# Side-chain recognition between a minibinder and FliS

The target is the flagellar secretion chaperone FliS from Gammaproteobacteria.

Target sequence: MSNYNSQEALKQYRQLGLETQINNASPHRLIQLLMDGTLDRLKGAKAAMDRGDSATKGVLIGKAMAIISGLRSSLNMDVENSDLPERLDGLYDYMGRRLLEASTYNKSEVIEEVIDLMKTIKSGWDGIEQQSQL

Starting minibinder sequence: SRRRIRRLLRRLRRLVRRLARAIARGDSPEAVERIIAETRRVISQIRRAKAEDGDVDPEDQREFTLLRLKFAVLVLHFQSLMDVEAAAAARQ

Predicted complex (target, then binder):
């Protein structure tokens, strides 16, 4: 009885934990998670390409491009007196085009370029948390 | 038309919650994928309605953006769980 009741309670707590974390997450935090998800997939895609695993590479690049497209769609282009959303839109568009090129021609160095660019964008995004609320 | 967008947003909100619960419960991949597919359809419907109406309440736009972000993170989380399960199976 006690062991069974503890397992059921833990299952319920896990369900509440995930839903609560997503439900309470700020837009800033959600975007951080998506940037990290992109980086993880790109690193995996580069490794798969370097070992000749074309199927895994294609899946991971496709997933990374889908996340980048979502990040691009989330930009608020109506912000007055700022060209940052337009500049980010151009960077995300560039990244998508480069990833398609990398996948098509097996250019591992192009994946690394996009990884480095995403790291730079994420570093700037993480810094905003200290100074603003969304 | 604003009433339709708000109705679709309420449905999107319910689907995002349902997706989170399905993942947390460990529902079958097929069940989770069905919720994902339906959620994508509703997102498409909202996008079309916004394009047709041209005048979208800023509060509705902010909620739509937030819900799309939540959905994307949930899909990312589900994919990570599937990758871990596939890797564990391959080690057998």
């Amino acid at each position: 009885m006690s062991n069974y009741n503890s397992q059921e309670a833990l299952k319920q707590y896990r369900q509440l934990g995930l839903e609560t974390q997503i439900n309470n997450a700020s837009p800033h935090r959600l975007i951080q998670l998506l940037m990290d998800g992109t980086l993880d997939r790109l690193k995996g895609a580069k490794a798969a390409m370097d070992r000749g695993d074309s199927a895994t590479k294609g899946v991971l690049i496709g997933k990374a491009m889908a996340i980048i497209s979502g990040l691009r769609s989330s930009l608020n282009m109506d912000v007055e007196n700022s060209d940052l959303p337009e500049r980010l839109d151009g960077l995300y568009d560039y990244m998508g085009r480069r990833l398609l090129e990398a996948s098509t021609y097996n250019k591992s160095e192009v994946i690394e370029e996009v990884i480095d660019l995403m790291k730079t964008i994420k570093s700037g995004w993480d810094g905003i948390e200290q100074q603003s609320q969304l | 038309s604003r009433r339709r967008i708000r109705r679709l947003l309420r449905r999107l909100r319910r689907l995002v919650r349902r997706l989170a619960r399905a993942i947390a419960r460990g529902d079958s991949p097929e069940a989770v994928e069905r919720i994902i597919a339906e959620t994508r359809r509703v997102i498409s419907q909202i996008r079309r309605a916004k394009a047709e109406d041209g005048d979208v309440d800023p509060e509705d736009q902010r909620e739509f953006t937030l819900l799309r972000l939540k959905f994307a993170v949930l899909v990312l989380h589900f994919q990570s769980l599937m990758d871990v399960e596939a890797a564990a199976a391959a080690r057998q």

All structures and effects described here are predicted by computation, and none has been checked in the laboratory.

## The middle of binder helix 3 and its neighbours

The first candidate combines L69S and L74V, and it comes out far behind the starting design in the prediction. On binder helix 3, L69 originally rests against target P27, L30, I31 and S74, while L74 meets target I22. The altered binder cannot be placed reliably on FliS. Shrinking two leucines probably removes too much nonpolar surface, and the starting design remains the parent sequence.

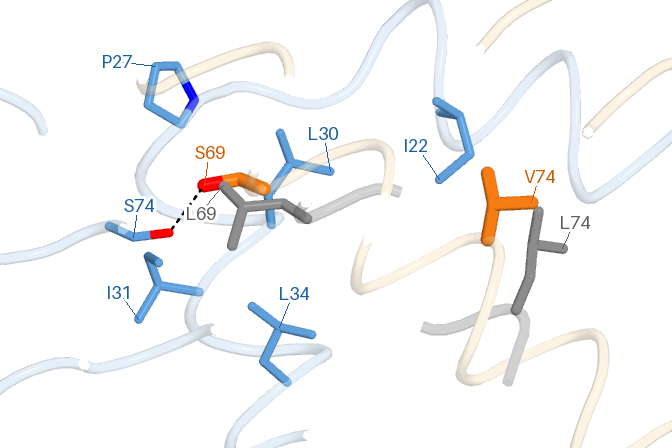
Binder substitutions L69S and L74V near target I22, P27, L30 and I31, with old side chains gray, new ones orange and target residues blue. Throughout, dashed lines are the polar contacts of just the one model drawn; some don't hold up in repeat predictions, and the text doesn't count them.

With R25E and K70N, predicted binding is much weaker. Binder R25, on helix 1, only grazes target Q15, whereas K70 lies against target I22 and L30. No dependable pose emerges. Lysine's long hydrocarbon stem suits such nonpolar neighbours, which makes its loss the likelier cause.

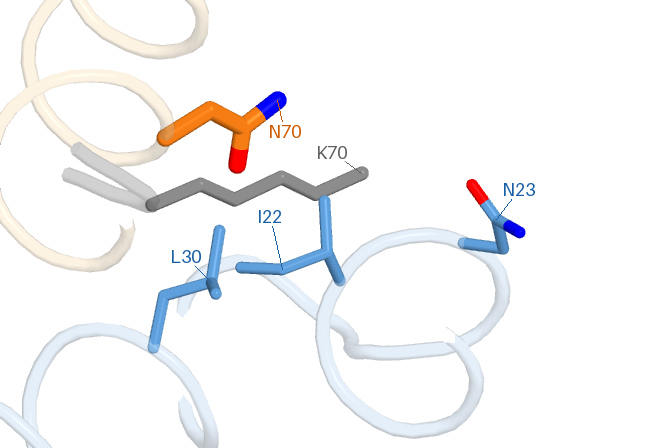
Binder K70N beside target I22, N23 and L30.

A candidate carrying R25D, R47H, K70V and L76V underperforms badly in silico. In the parent sequence, R25 and helix 2 residue R47 hardly reach FliS. K70 covers target I22 and L30, and L76 meets target G37 and R41, with a hydrogen bond from its backbone to that arginine. The new binding mode is uncertain, so the four effects cannot be separated.

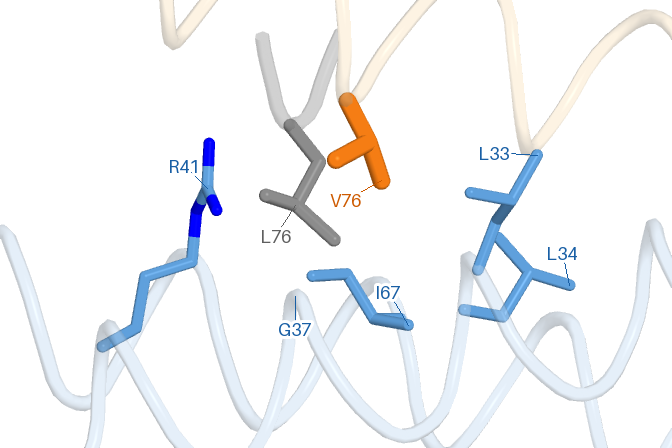
Binder L76V among target L33, L34, G37, R41 and I67.

Together, A20V and L74H are predicted to be harmful. On helix 1, valine settles against target E19, which alanine only brushed, and H74 keeps the leucine's contact with target I22. However, the binder shifts: R21 loses its salt bridge to target E19, I23 leaves target L18, and K70 leaves target I22. Either the branched valine or the more polar histidine could be disturbing the fit.

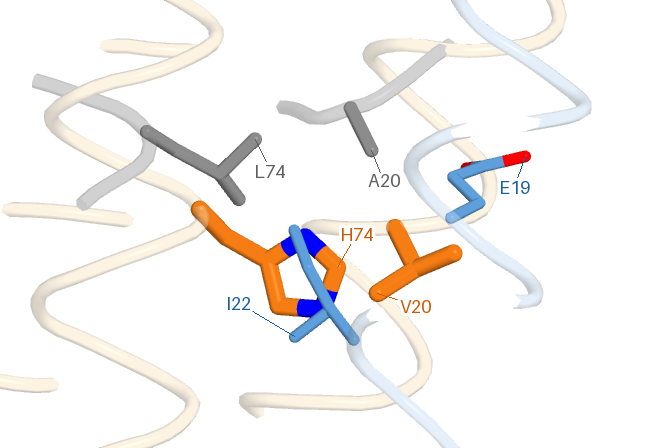
Binder L74H and A20V with target E19 and I22.

The candidate with A20K and K70V is expected to be a weaker binder. K20 gains a hydrogen bond to target N23, but V70 scarcely reaches target I22 and L30, and binder R21 loses its salt bridge to target E19. Valine is nonpolar yet may be too short to replace the lysine stem.

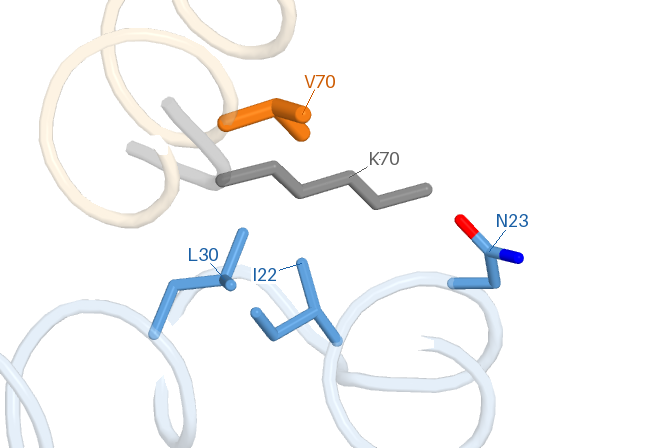
Binder K70V next to target I22, N23 and L30.

Pairing R25E with L76V gives a candidate that comes out ahead in the prediction and becomes the parent sequence. Position 25 still just skims target Q15. V76 retains the backbone hydrogen bond to target R41 and trades packing against target G37 and R41 for contact with I67, plausibly a better partner for an aliphatic side chain. Each substitution appeared earlier in a losing candidate that also replaced K70, which adds to the suspicion that the lysine matters.

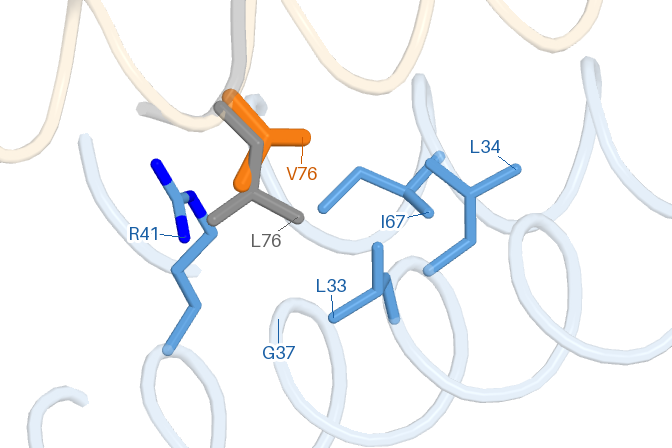
Binder L76V with target L33, L34, G37, R41 and I67.

## Binder position 68 and target S73

Predicted binding becomes much weaker with E25Q and R68H. Q25 remains at the fringe of target Q15, and binder A24 gains a backbone hydrogen bond to that residue. On helix 3, R68 had leaned on target S73 and hydrogen-bonded to its backbone, while the shorter histidine makes only glancing contact. That lost reach may contribute.

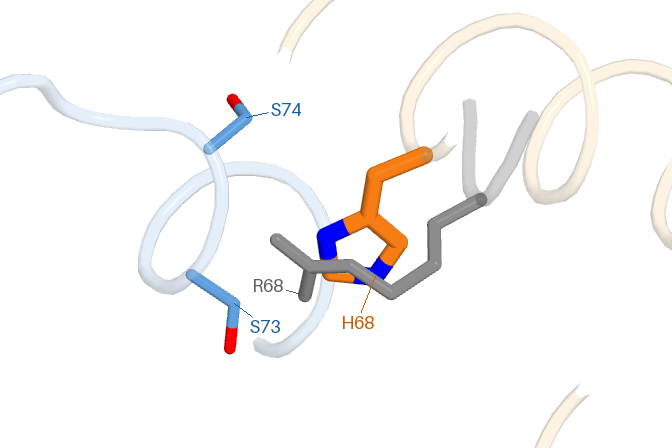
Binder R68H beside target S73 and S74.

The combination of R41S and R68M underperforms the parent sequence in silico. The binder's own position 41, on helix 2, has no lasting target contact as either residue. Methionine cannot donate arginine's hydrogen bond and hardly meets target S73, again suggesting that this attachment is useful in the current parent sequence.

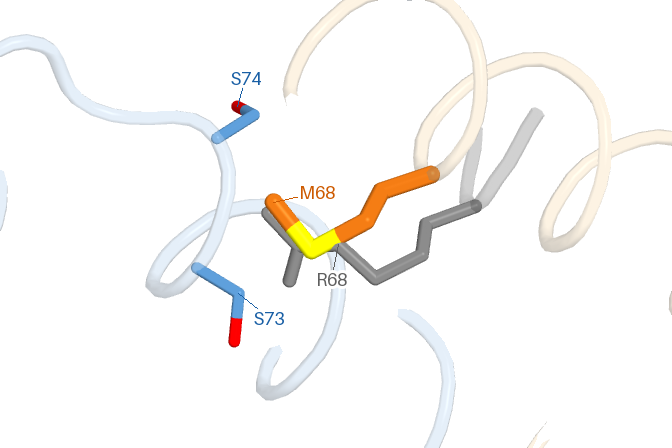
Binder R68M facing target S73 and S74.

## Binder helix 1 and the later turns of helix 3

Introducing H77L and D83W is predicted to be very harmful. Binder position 77 moves from target L18 to Y13. W83 spreads over target T56, V59, L60 and K63, giving up the aspartate's salt bridge to K63. Other contacts form, but binder V73 separates from target I22. The added packing apparently fails to repay what is lost.

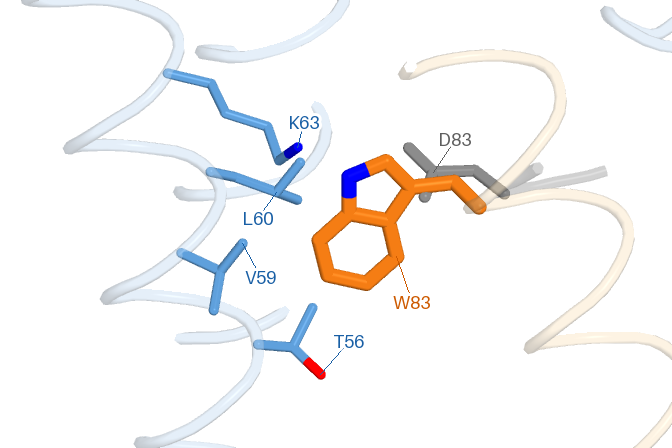
Binder D83W with target T56, V59, L60 and K63.

A20R with K70L falls far behind in the prediction. R20 lies against target N23 and hydrogen-bonds to it, while L70 makes little contact with target I22 and L30. Despite new hydrogen bonds elsewhere, binder L74 loses target L18, and D83 loses its salt bridge to target K63. Hydrophobicity alone seems insufficient at position 70, although K70 is never changed in isolation.

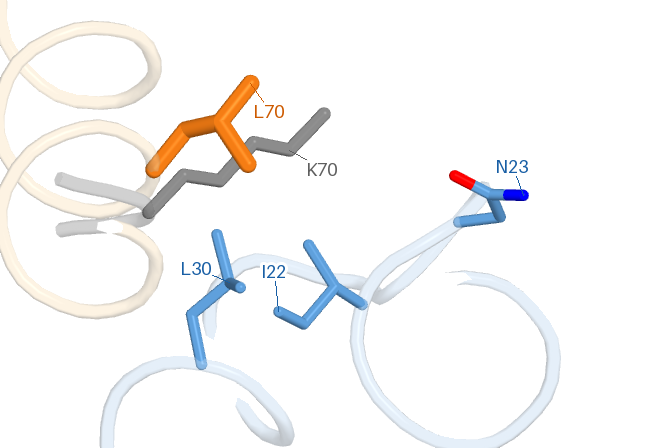
Binder K70L near target I22, N23 and L30.

The candidate bearing A20L and H77K outperforms the parent sequence in silico, and both substitutions are kept. Leucine extends to target E19 and I22, where alanine offered almost no packing. K77 preserves the histidine's contact with target L18, although binder L74 loses its own. Better coverage of nonpolar target I22 is a reasonable explanation, but the lysine may share the credit.

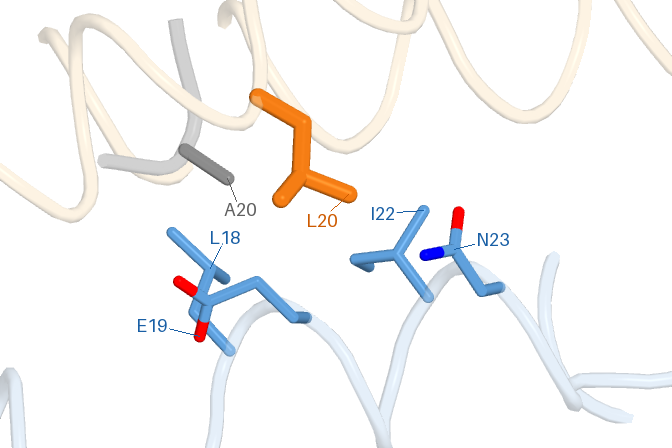
Binder A20L among target L18, E19, I22 and N23.

## The face of binder helix 3, from target S74 to R41

With E25R, A72M, S80D and M82V, predicted binding is stronger, and all four pass into the parent sequence. Binder A72 reached only target L34, whereas methionine also spans target I67 and G70, where the absence of a side chain presumably leaves room. D80 turns a faint contact with target R41 into a salt bridge. The restored R25 merely brushes target K11, and position 82 stays out of steady contact. Binder R68 also exchanges its hydrogen bond to the target S73 backbone for one to S74. M72 and D80 look like the main contributors, though neither is tested alone.

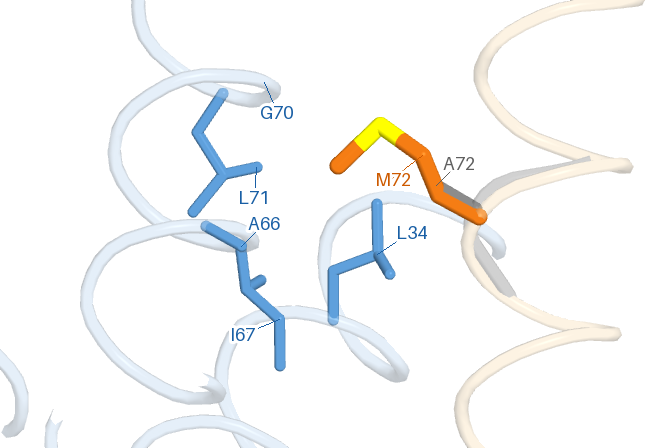
Binder A72M with target L34, A66, I67, G70 and L71.

Combining L20A, R68Q, V73A and D80F is expected to give a much weaker binder. A20 lets go of target I22, and Q68 loses the arginine's hydrogen bonds to target S74 and the G70 backbone. V73 had nestled among target I22, L30, L33 and L34, a cluster that alanine scarcely reaches. F80 finds target Y13 but forfeits the salt bridge to target R41. The penalty probably reflects several of these losses.

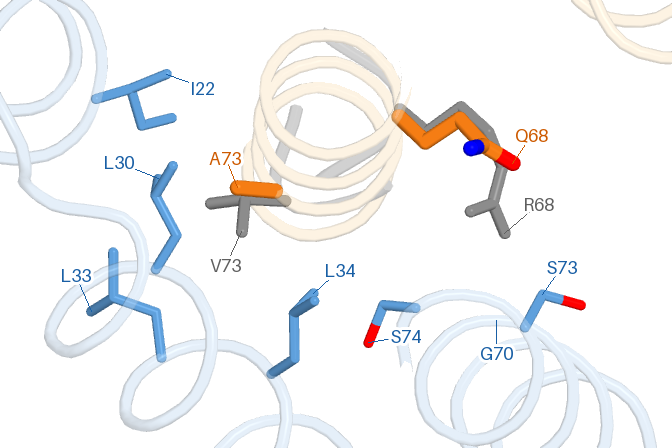
Binder V73A and R68Q with target I22, L30, L33, L34, G70, S73 and S74.

R47N and R68L together are predicted to be harmless but no real help, so the parent sequence stands. N47 loses a marginal contact with target S73, and L68 gives up both hydrogen bonds. Among other rearrangements, binder L69 gains target S74 and E85 forms a salt bridge with target K11, which may compensate. Hydrogen bonding from position 68 thus appears dispensable in this background.

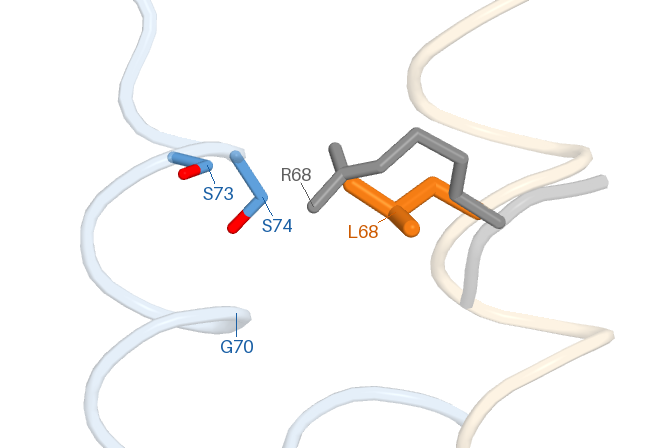
Binder R68L beside target G70, S73 and S74.

A candidate with R68K and M72F comes out about level in the prediction and is not carried forward. K68 hydrogen-bonds to the backbone of target S73 in place of G70 and S74. F72 keeps target L34 and G70 but loses I67, while binder L69 gains target S74. These broadly similar side chains seem able to do similar work.

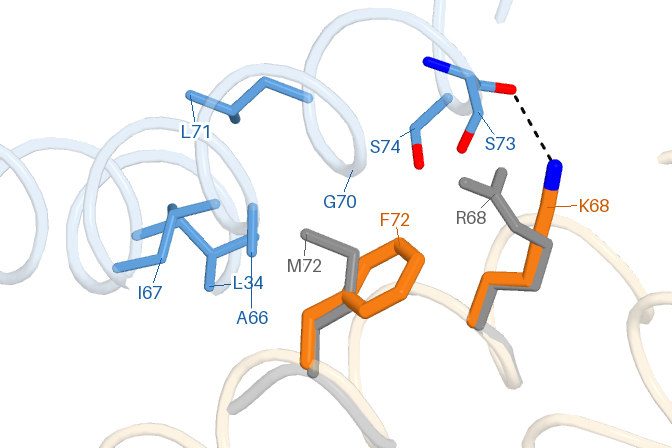
Binder M72F and R68K near target L34, I67, G70, S73 and S74.

The set A24R, L69I, V73R and V76T underperforms by a wide margin in silico. R24 trades packing on target Q15 for a salt bridge with E19, and R73 hydrogen-bonds to target Q21 but loses L34. I69 no longer meets target P27, and T76 keeps target I67 but loses its hold on R41. The binder shifts, separating K70 from target L30 and breaking the hydrogen bond from K77 to target Q21. A long, charged residue in the nonpolar site of V73 is a plausible cause, though the other substitutions may add to it.

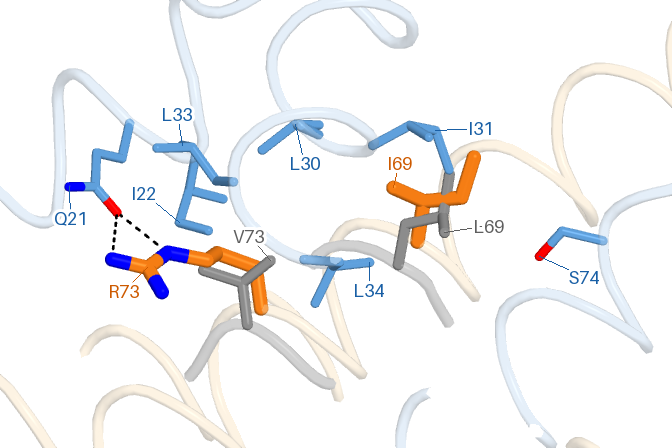
Binder V73R and L69I among target Q21, I22, L30, I31, L33 and L34.

## The interface as a whole

The best design carries A20L, A72M, L76V, H77K, S80D and M82V. It comes out far ahead of the starting design in the prediction, and its interface is modelled with confidence.

Final minibinder sequence: SRRRIRRLLRRLRRLVRRLLRAIARGDSPEAVERIIAETRRVISQIRRAKAEDGDVDPEDQREFTLLRLKFMVLVVKFQDLVDVEAAAAARQ

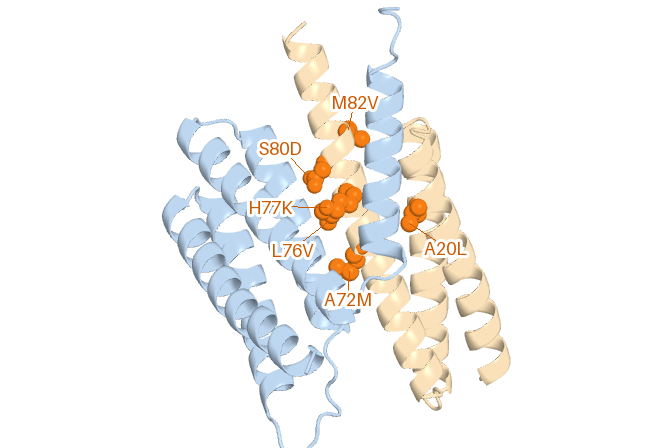
The final complex, with the target pale blue, the binder pale orange and side chains that differ from the start as orange spheres.

The predictions favor a nonpolar face on binder helix 3. Leucine at 69 covers target P27, L30 and I31, and valine at 73 fits among target I22, L30, L33 and L34. A large hydrophobic residue at 72, methionine or phenylalanine, lies over target L34 and G70, with a compact valine at 76 beside target I67. From helix 1, L20 and I23 extend this coverage to target I22 and L18.

Around that core, they favor lysines at binder 70 and 77, whose stems pack while the residues hydrogen-bond to target N23 and Q21. Target R41 is met by an acidic residue at binder 80, along with Q79 and the backbone of V76. Position 68 accepts arginine, lysine or leucine in the final background, whereas candidates with histidine, methionine or glutamine there fall behind.

Because substitutions always come in groups, the cautions are inferences. The predictions disfavor replacing binder K70, shrinking L69 or V73, and putting a charge at 73. New polar contacts at the rim do not appear to make up for disturbed packing in the core.